The nanobody covers a small patch on an anti-sigma factor antagonist from Bacillota, where two helices end and run into loops. The patch combines exposed hydrophobic side chains, acidic neighbours and accessible backbone.

Target: MPVRVDNHEKVVTAYLEGEIDHHGAAGIRELIDRTVEQAMPEQLILDFRDVTFMDSSGIGLVMGRYRIMKELGGCIQVVNTSPHITRVMKLAGLERLDVLSKGGKTK

Starting nanobody: EVQLVESGGGLVQPGGSLTLSCAASGFTFSDYHMAWYRQAPGKKRELVAFINKDGKTRYMDSVKGRFTISRDNAKNSVYLQMNSLRAEDTAVYYCAALPSIGDIFSWGQGTLVTVSS

Predicted complex (target, then binder):
Amino acid sequence: MPVRVDNHEKVVTAYLEGEIDHHGAAGIRELIDRTVEQAMPEQLILDFRDVTFMDSSGIGLVMGRYRIMKELGGCIQVVNTSPHITRVMKLAGLERLDVLSKGGKTK
Amino acid sequence: EVQLVESGGGLVQPGGSLTLSCAASGFTFSDYHMAWYRQAPGKKRELVAFINKDGKTRYMDSVKGRFTISRDNAKNSVYLQMNSLRAEDTAVYYCAALPSIGDIFSWGQGTLVTVSS
């Protein structure tokens, strides 16, 4: 099961698992987006604890959900990334969007 | 024919109130999210308020507590109650219908709101 989504009050948490690539990313995106549209949360959390591999599709997943949550006046946060995935996300510029929870940033 | 017709715009003094209405036809209204956007002179069109199919709402920060979006699926209509109006709220306001967030199916013609002394 590559993604499980929990909806509690104003927070939607998507628990990602395994490999995120162009083949699997569409199904993950569709489930998250349907849940966000129905719940209209203030915060979306993408939990990467159980993610073992990610290509550029994972960056697109985060960026696309960032745009959706900004449009709704809410926020997105990425949590529990491995050191490698954290580095990839920082190189892709995601740190500048203030979506990474363990980058030492405060706002 | 798909139509969104806005009404209720006008000239109002700062601190005043207006109710905008948008009447929809030509599609199954209850299947769509609805939104109000606005465009001030020289600026990009921006989201003001959003209401999903189930009636849950979101607002841009600058209008929270002052504006209220609502919908009446029996009348195929969406509304924007605007209170405590400020000069920066001056814009053309557009009704939009969305099958999914970020995907605008149709726009209204716009209704002008001018907030001036």
């Amino acid at each position: 099961m590559p993604v499980r989504v929990d909806n509690h009050e104003k927070v939607v948490t998507a628990y990602l698992e395994g490999e995120i690539d162009h083949h699997g990313a569409a199904g993950i995106r569709e489930l998250i987006d349907r849940t966000v549209e129905q719940a209209m949360p203030e915060q979306l959390i993408l939990d990467f604890r159980d993610v073992t591999f990610m290509d550029s599709s994972g960056i697109g997943l985060v960026m696309g959900r960032y745009r959706i949550m900004k449009e709704l006046g809410g926020c997105i946060q990425v949590v529990n990334t491995s050191p490698h995935i954290t580095r990839v996300m920082k190189l892709a510029g995601l740190e500048r969007l203030d979506v990474l929870s363990k980058g030492g940033k405060t706002k | 024919e798909v139509q969104l017709v806005e009404s209720g715009g006008g000239l109002v003094q700062p601190g005043g109130s207006l109710t905008l209405s948008c009447a929809a036809s030509g599609f199954t209204f209850s299947d769509y999210h609805m939104a109000w956007y606005r465009q001030a002179p020289g600026k990009k069109r921006e989201l003001v308020a959003f209401i999903n199919k189930d009636g849950k709402t979101r607002y841009m920060d600058s209008v929270k507590g002052r504006f209220t979006i609502s919908r009446d699926n029996a009348k195929n209509s969406v509304y924007l109650q605007m209170n405590s109006l400020r000069a920066e709220d001056t814009a053309v306001y557009y009704c939009a219908a969305l099958p999914s967030i970020g995907d605008i199916f149709s726009w209204g013609q716009g209704t002008l709101v001018t907030v001036s002394s």

All structures and effects of swaps described here are computed predictions rather than measurements. Numbering is sequential along each chain and follows no antibody scheme.

At the start, the binder's CDR2 gathers around target Met40 and Leu72, while His33 in CDR1 and the backbone of Ile101 in CDR3 hydrogen-bond to target Glu37. From the framework, Tyr37 hydrogen-bonds to target Glu71 and Leu47 rests against it. This design is the first baseline, meaning the best so far, and every swap is in the binder.

## Variant 1: F50R/D54E/R58P

Following F50R/D54E/R58P, the target is predicted to be bound less well than by the baseline. In CDR2, Phe50 and Arg58 both lie against target Met40 and Leu72, and Arg58 hydrogen-bonds to the backbone of target Leu72 and Gly73. Binder Asp54 has no steady partner. The variant cannot be placed reliably, but putting charge on a hydrophobic spot and trading arginine's hydrogen-bond donors for proline are both plausible costs.

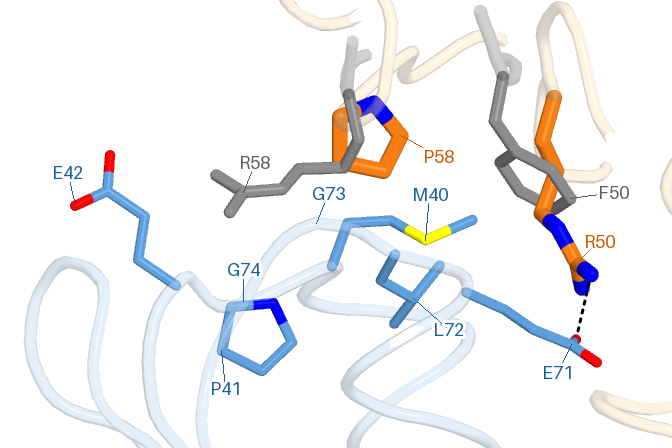
R58P and F50R near target Met40, Glu42, Leu72 and Gly73, with old side chains gray, new ones orange and target residues blue. Here and below, any dashes link polar atoms that lie close in one sampled model; some don't hold up in repeat predictions, and the text doesn't count them.

## Variant 2: N52Y/S100A

Computed for N52Y/S100A: weaker binding to the target. Asn52 in CDR2 hydrogen-bonds to the backbone of target Glu37 and touches Met40, whereas Ser100 in CDR3 only grazes that glutamate. No dependable pose emerges. Tyrosine may be too long to replace the small amide, though the swaps are not separated.

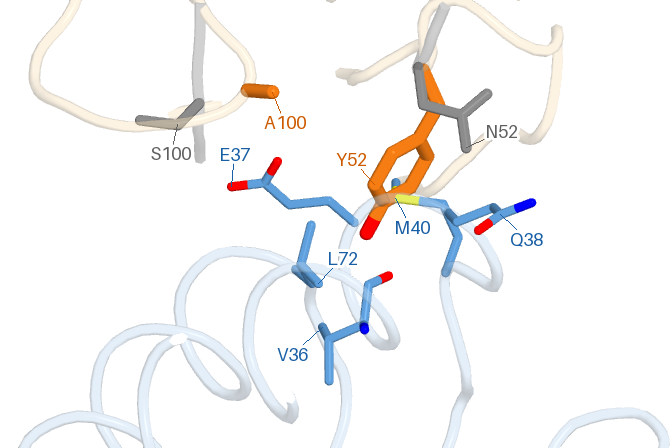
N52Y and S100A laid onto the baseline pose, near target Glu37, Gln38 and Met40.

## Variant 3: G102T/I104V

The predicted consequence of G102T/I104V is greatly strengthened binding. In CDR3, Gly102 only brushes target Glu71, but Thr102 settles against target Ile68. Position 104 makes no steady contact either way. Elsewhere, binder Ile101 gains target Asp33, and framework Lys64 now meets target Gly73 and hydrogen-bonds to its backbone. Threonine probably adds packing surface and steadies the loop, although the valine may contribute. Both swaps enter the baseline.

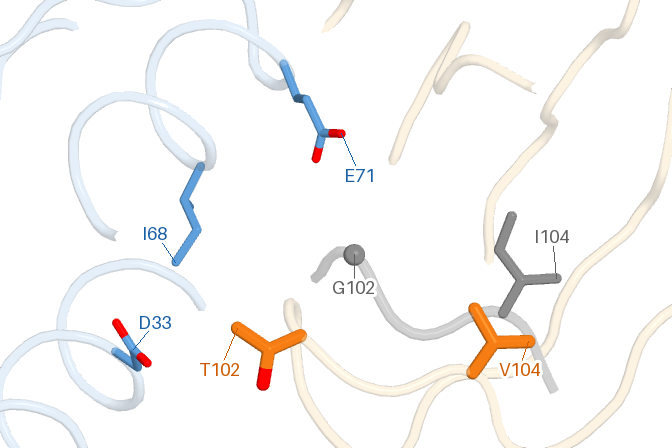
G102T and I104V with target Asp33, Ile68 and Glu71.

## Variant 4: K56Q/P99Y/I101Q

With K56Q/P99Y/I101Q, the target is expected to be bound far less well than by the baseline. Binder Lys56 leans on target Met40, and binder Pro99 skims target Glu37. Ile101 of CDR3 nestles among target Asp33, Val36, Glu37 and Ile68, spanning both helices. A polar glutamine may suit that niche poorly, but the variant's placement is too uncertain to assign blame.

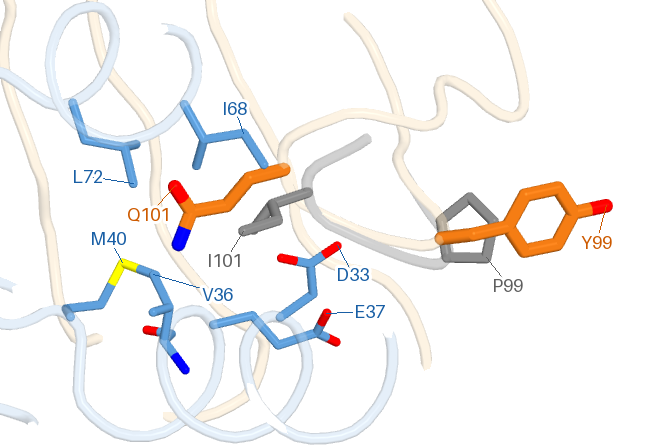
I101Q and P99Y laid onto the baseline pose, near target Asp33, Val36, Glu37 and Ile68.

## Variant 5: S100I/I101N

For S100I/I101N, much weaker binding is computed. The pair moves isoleucine from the well-packed position 101 to position 100, where serine hardly reaches target Glu37. No convincing complex results. One reading is that a hydrophobic neighbour cannot make up for a short, polar asparagine facing target Val36 and Ile68.

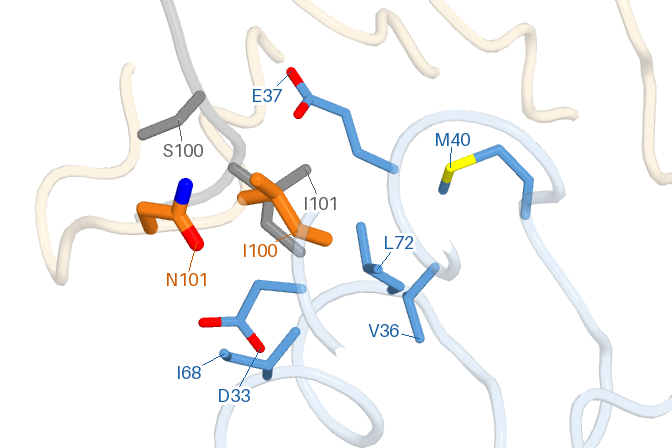
I101N and S100I with target Asp33, Val36, Glu37 and Ile68.

## Variant 6: G55S/D103E/F105Y

The modelled consequence of G55S/D103E/F105Y is strengthened binding. Neither position 55 in CDR2 nor 103 and 105 in CDR3 holds a steady target contact, before or after, and binder Ile101 even loses its packing against target Asp33. The contacts do not explain the gain. All three swaps are carried forward.

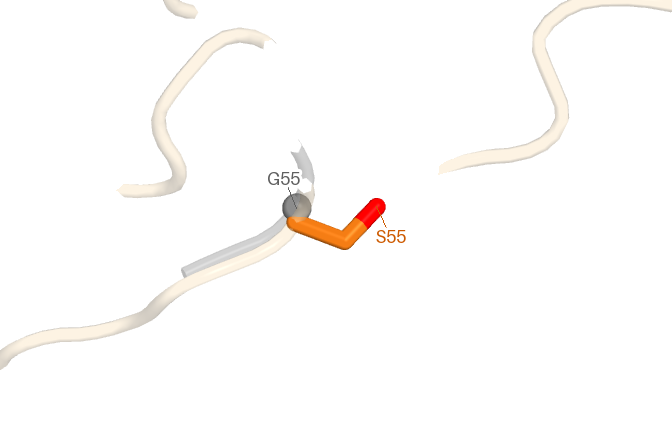
G55S, with no target residue close enough to be drawn.

## Variant 7: H33K/K56M

Following H33K/K56M, the target is predicted to be held far more weakly than by the baseline. Binder His33 both touches and hydrogen-bonds to target Glu37, while binder Lys56 lies along target Met40. Lysine facing an acid and methionine facing methionine sound reasonable, yet the variant finds no reliable pose. Perhaps a flexible lysine cannot reproduce the histidine ring's geometry, though either swap could be responsible.

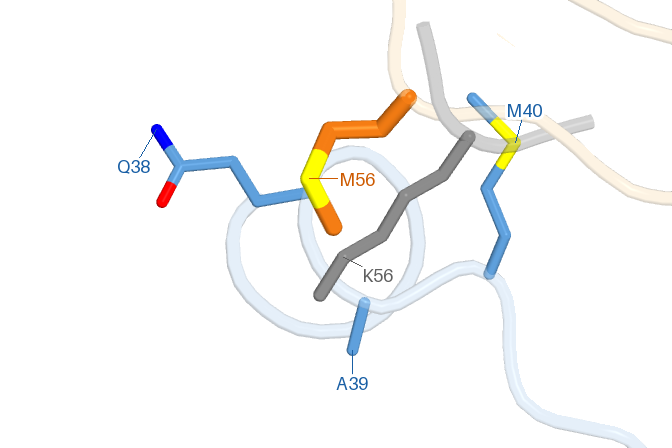
K56M beside target Gln38, Ala39 and Met40.

## Variant 8: Y59W/S100H/I101M

Computed for Y59W/S100H/I101M: much weaker binding. Binder Trp59 and His100 stay as marginal as their predecessors. Met101 packs against target Val36, Glu37 and Leu72, with a backbone hydrogen bond to Glu37, but lacks isoleucine's contact with target Ile68. Binder Lys64 also lets go of target Gly73. The losses suggest a looser hold on the second helix and its loop, without singling out a swap.

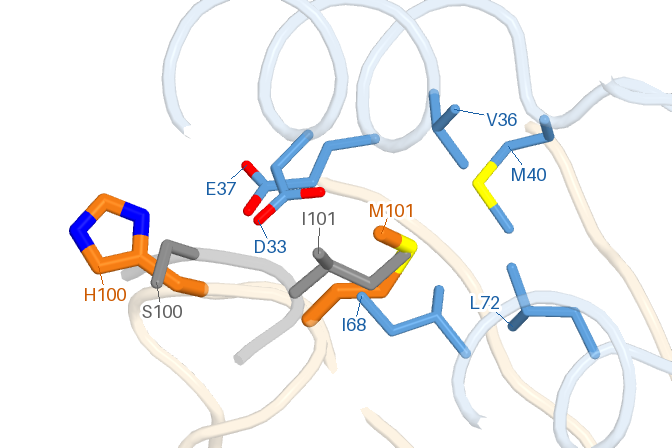
I101M and S100H with target Val36, Glu37, Ile68 and Leu72.

## Variant 9: Y59I

The expected consequence of Y59I is greatly weakened binding. Tyr59 in CDR2 only grazes target Leu72 and Gly73, and isoleucine has no steady contact. The effect spreads, however: binder Asn52 and Lys56 lose target Met40, and binder Arg58 loses target Glu42, while binder Met60 picks up target Leu72. The tyrosine probably helps position CDR2 so that its neighbours can engage.

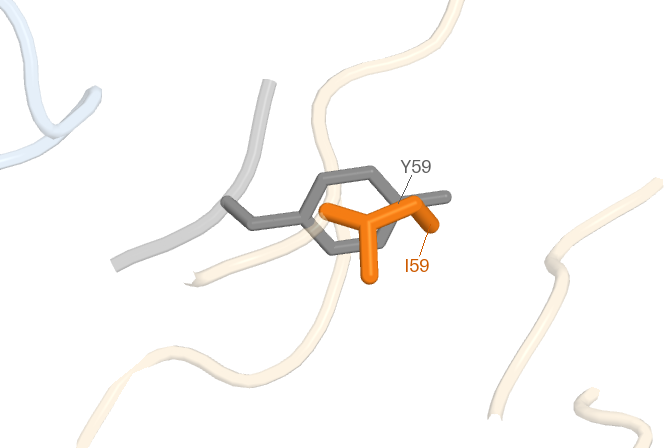
Y59I, with no target residue near enough to show.

## Variant 10: N52L

After N52L, the target is predicted to be bound far less well than by the baseline. Binder Asn52 here hydrogen-bonds to the backbone of target Glu37 and Gln38 and rests against Met40. Leucine is similar in size but has no polar side-chain group, and the variant has no trustworthy placement. Backbone carbonyls at a helix end often need outside partners, so losing the amide is the likely cost.

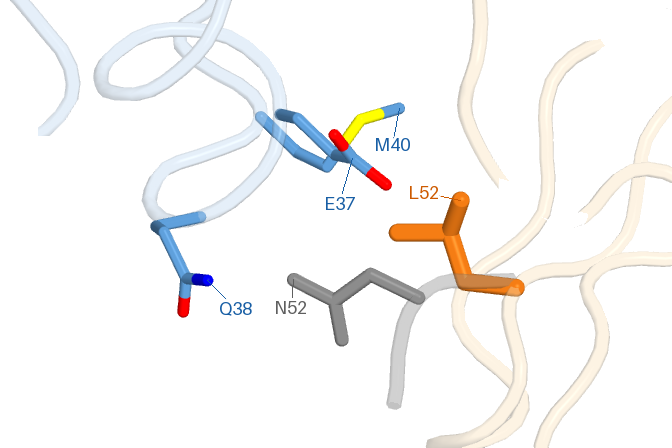
N52L with target Glu37, Gln38 and Met40.

## Variant 11: T57L/R58N/I101R

For T57L/R58N/I101R, the computed binding is much weaker. Binder Thr57 scarcely meets target Met40, but the other swaps replace well-engaged residues, and the new pose is unresolved. Asn58 probably lacks arginine's reach to the target backbone at Leu72 and Gly73. Arg101 brings charge to a site lined by target Ile68 and Leu72, a cost the nearby acids may not repay.

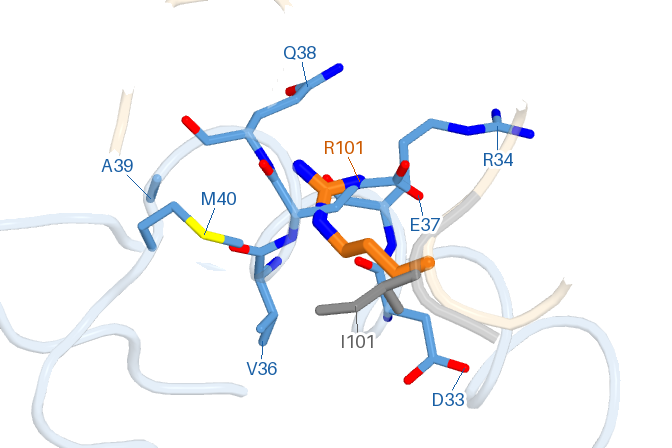
I101R laid onto the baseline pose, near target Asp33, Val36, Glu37 and Met40.

## Variant 12: R58K/Y59K/T102Q

The predicted result of R58K/Y59K/T102Q is sharply weakened binding. Lys58 keeps the charge but not the flat guanidinium group that suits hydrogen bonding to the backbone of target Leu72 and Gly73. The binder also gives up the Tyr59 ring and the compact Thr102 that sits on target Ile68. With no dependable pose, any of these could account for the drop.

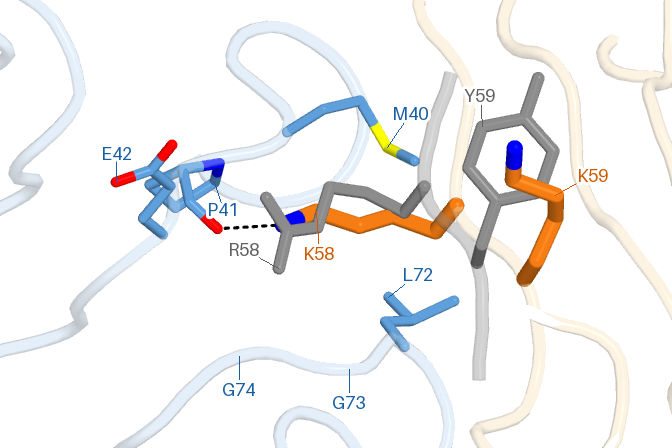
R58K and Y59K with target Met40, Glu42, Leu72 and Gly73.

## Variant 13: T57A

Following T57A, the target is predicted to be bound better than by the baseline. Alanine at this CDR2 position only brushes target Met40, just as threonine does. The visible change is over in CDR3, where Ile101 regains target Asp33. The smaller side chain may let the binder seat a little differently, though the local contacts do not show how. The swap joins the baseline.

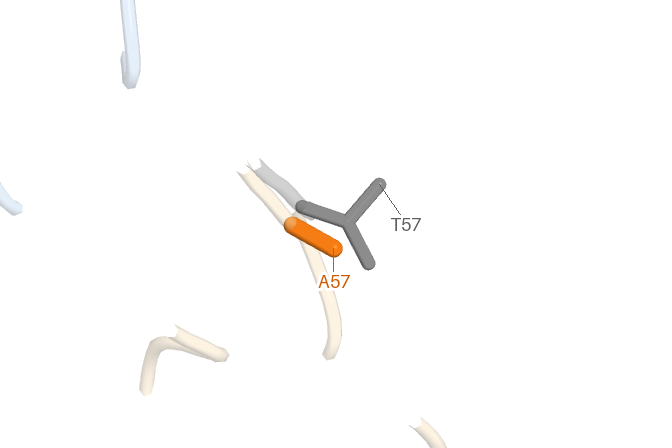
T57A, with no target residue within drawing range.

## Variant 14: F50Y/R58S

Computed for F50Y/R58S: far weaker binding. Both original binder residues cover target Met40 and Leu72, and the variant cannot be positioned with confidence. Serine is probably too short to supply arginine's packing or its hydrogen bonds, while tyrosine adds a hydroxyl at a largely nonpolar contact. Their separate effects are unknown.

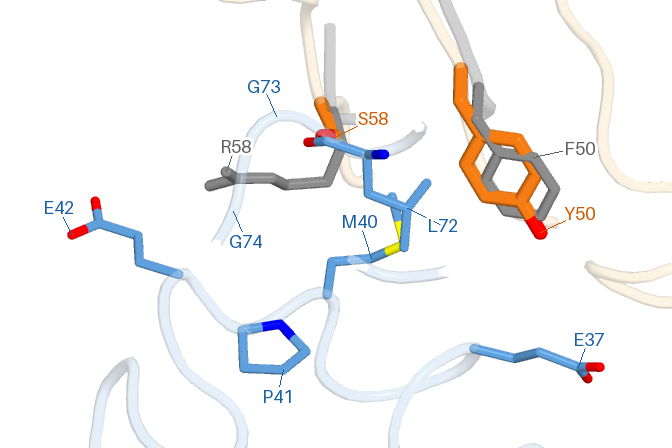
R58S and F50Y with target Met40, Glu42, Leu72 and Gly73.

## Variant 15: F50M/N52T/R58W

The modelled consequence of F50M/N52T/R58W is greatly weakened binding. All three CDR2 residues normally touch target Met40, and Asn52 and Arg58 also tie the binder to target backbone. No clear binding mode remains. The replacements offer ample hydrophobic surface, which suggests that shape and well-placed hydrogen-bond donors matter here too.

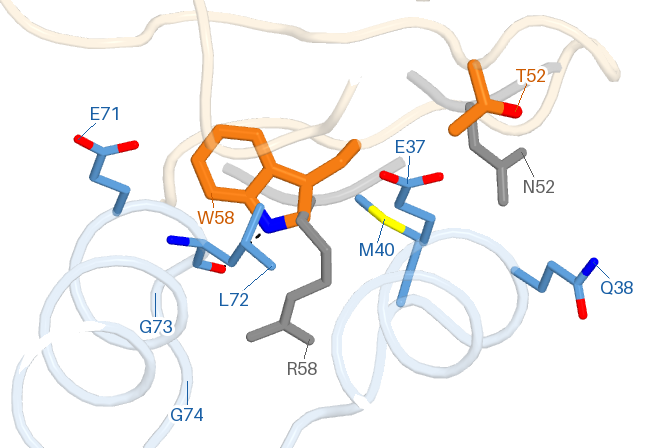
R58W and N52T with target Glu37, Gln38, Met40, Leu72 and Gly73.

## Variant 16: F50W

With F50W, the target is expected to be bound far less well than by the baseline. Binder Phe50 fits against target Met40 and Leu72, whereas the tryptophan variant has no reliable pose. Since this lone swap keeps an aromatic side chain, the likely problem is that the larger indole does not fit the available space.

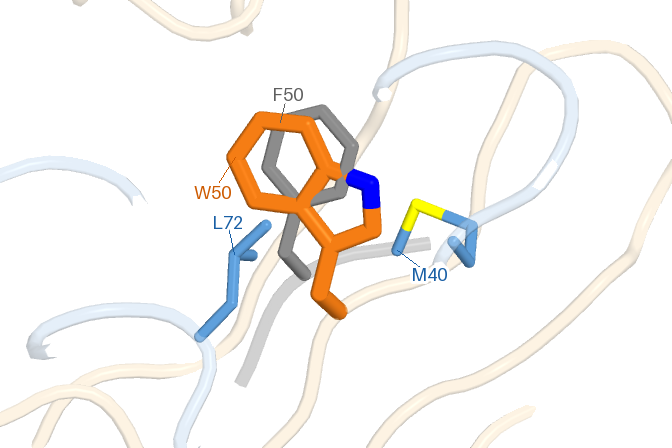
F50W with target Met40 and Leu72.

## The resulting design

The best design is variant 13, which carries G55S/T57A/G102T/D103E/I104V/F105Y and is predicted to bind far better than the start. Its modelled interface is moderately confident.

Final nanobody: EVQLVESGGGLVQPGGSLTLSCAASGFTFSDYHMAWYRQAPGKKRELVAFINKDSKARYMDSVKGRFTISRDNAKNSVYLQMNSLRAEDTAVYYCAALPSITEVYSWGQGTLVTVSS

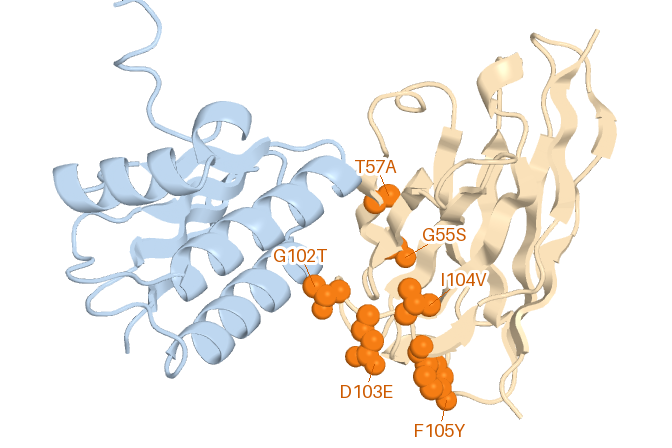
The whole final complex, with the target pale blue, the binder pale orange and side chains that differ from the start as orange spheres.

The predictions favor a binder that covers target Met40 and Leu72 closely while hydrogen-bonding to the backbone at both helix ends. In CDR2, that means a phenyl ring at 50, a small amide at 52 and a long arginine at 58, with Lys56 alongside and Tyr59 as a likely support. In CDR3, they favor a branched hydrophobic Ile101 between the helices and a compact Thr102 against target Ile68. Binder His33 hydrogen-bonds to target Glu37, and framework Leu47 and Lys64 meet target Glu71 and Gly73, respectively.

Single swaps argue against tryptophan at binder position 50, leucine at 52 and isoleucine at 59. Replacing His33 or Arg58, or putting a polar residue at 101, also looks unfavorable, though that evidence comes only from combined swaps. The predicted gains come from keeping these central side chains and making modest changes around them, such as alanine at 57.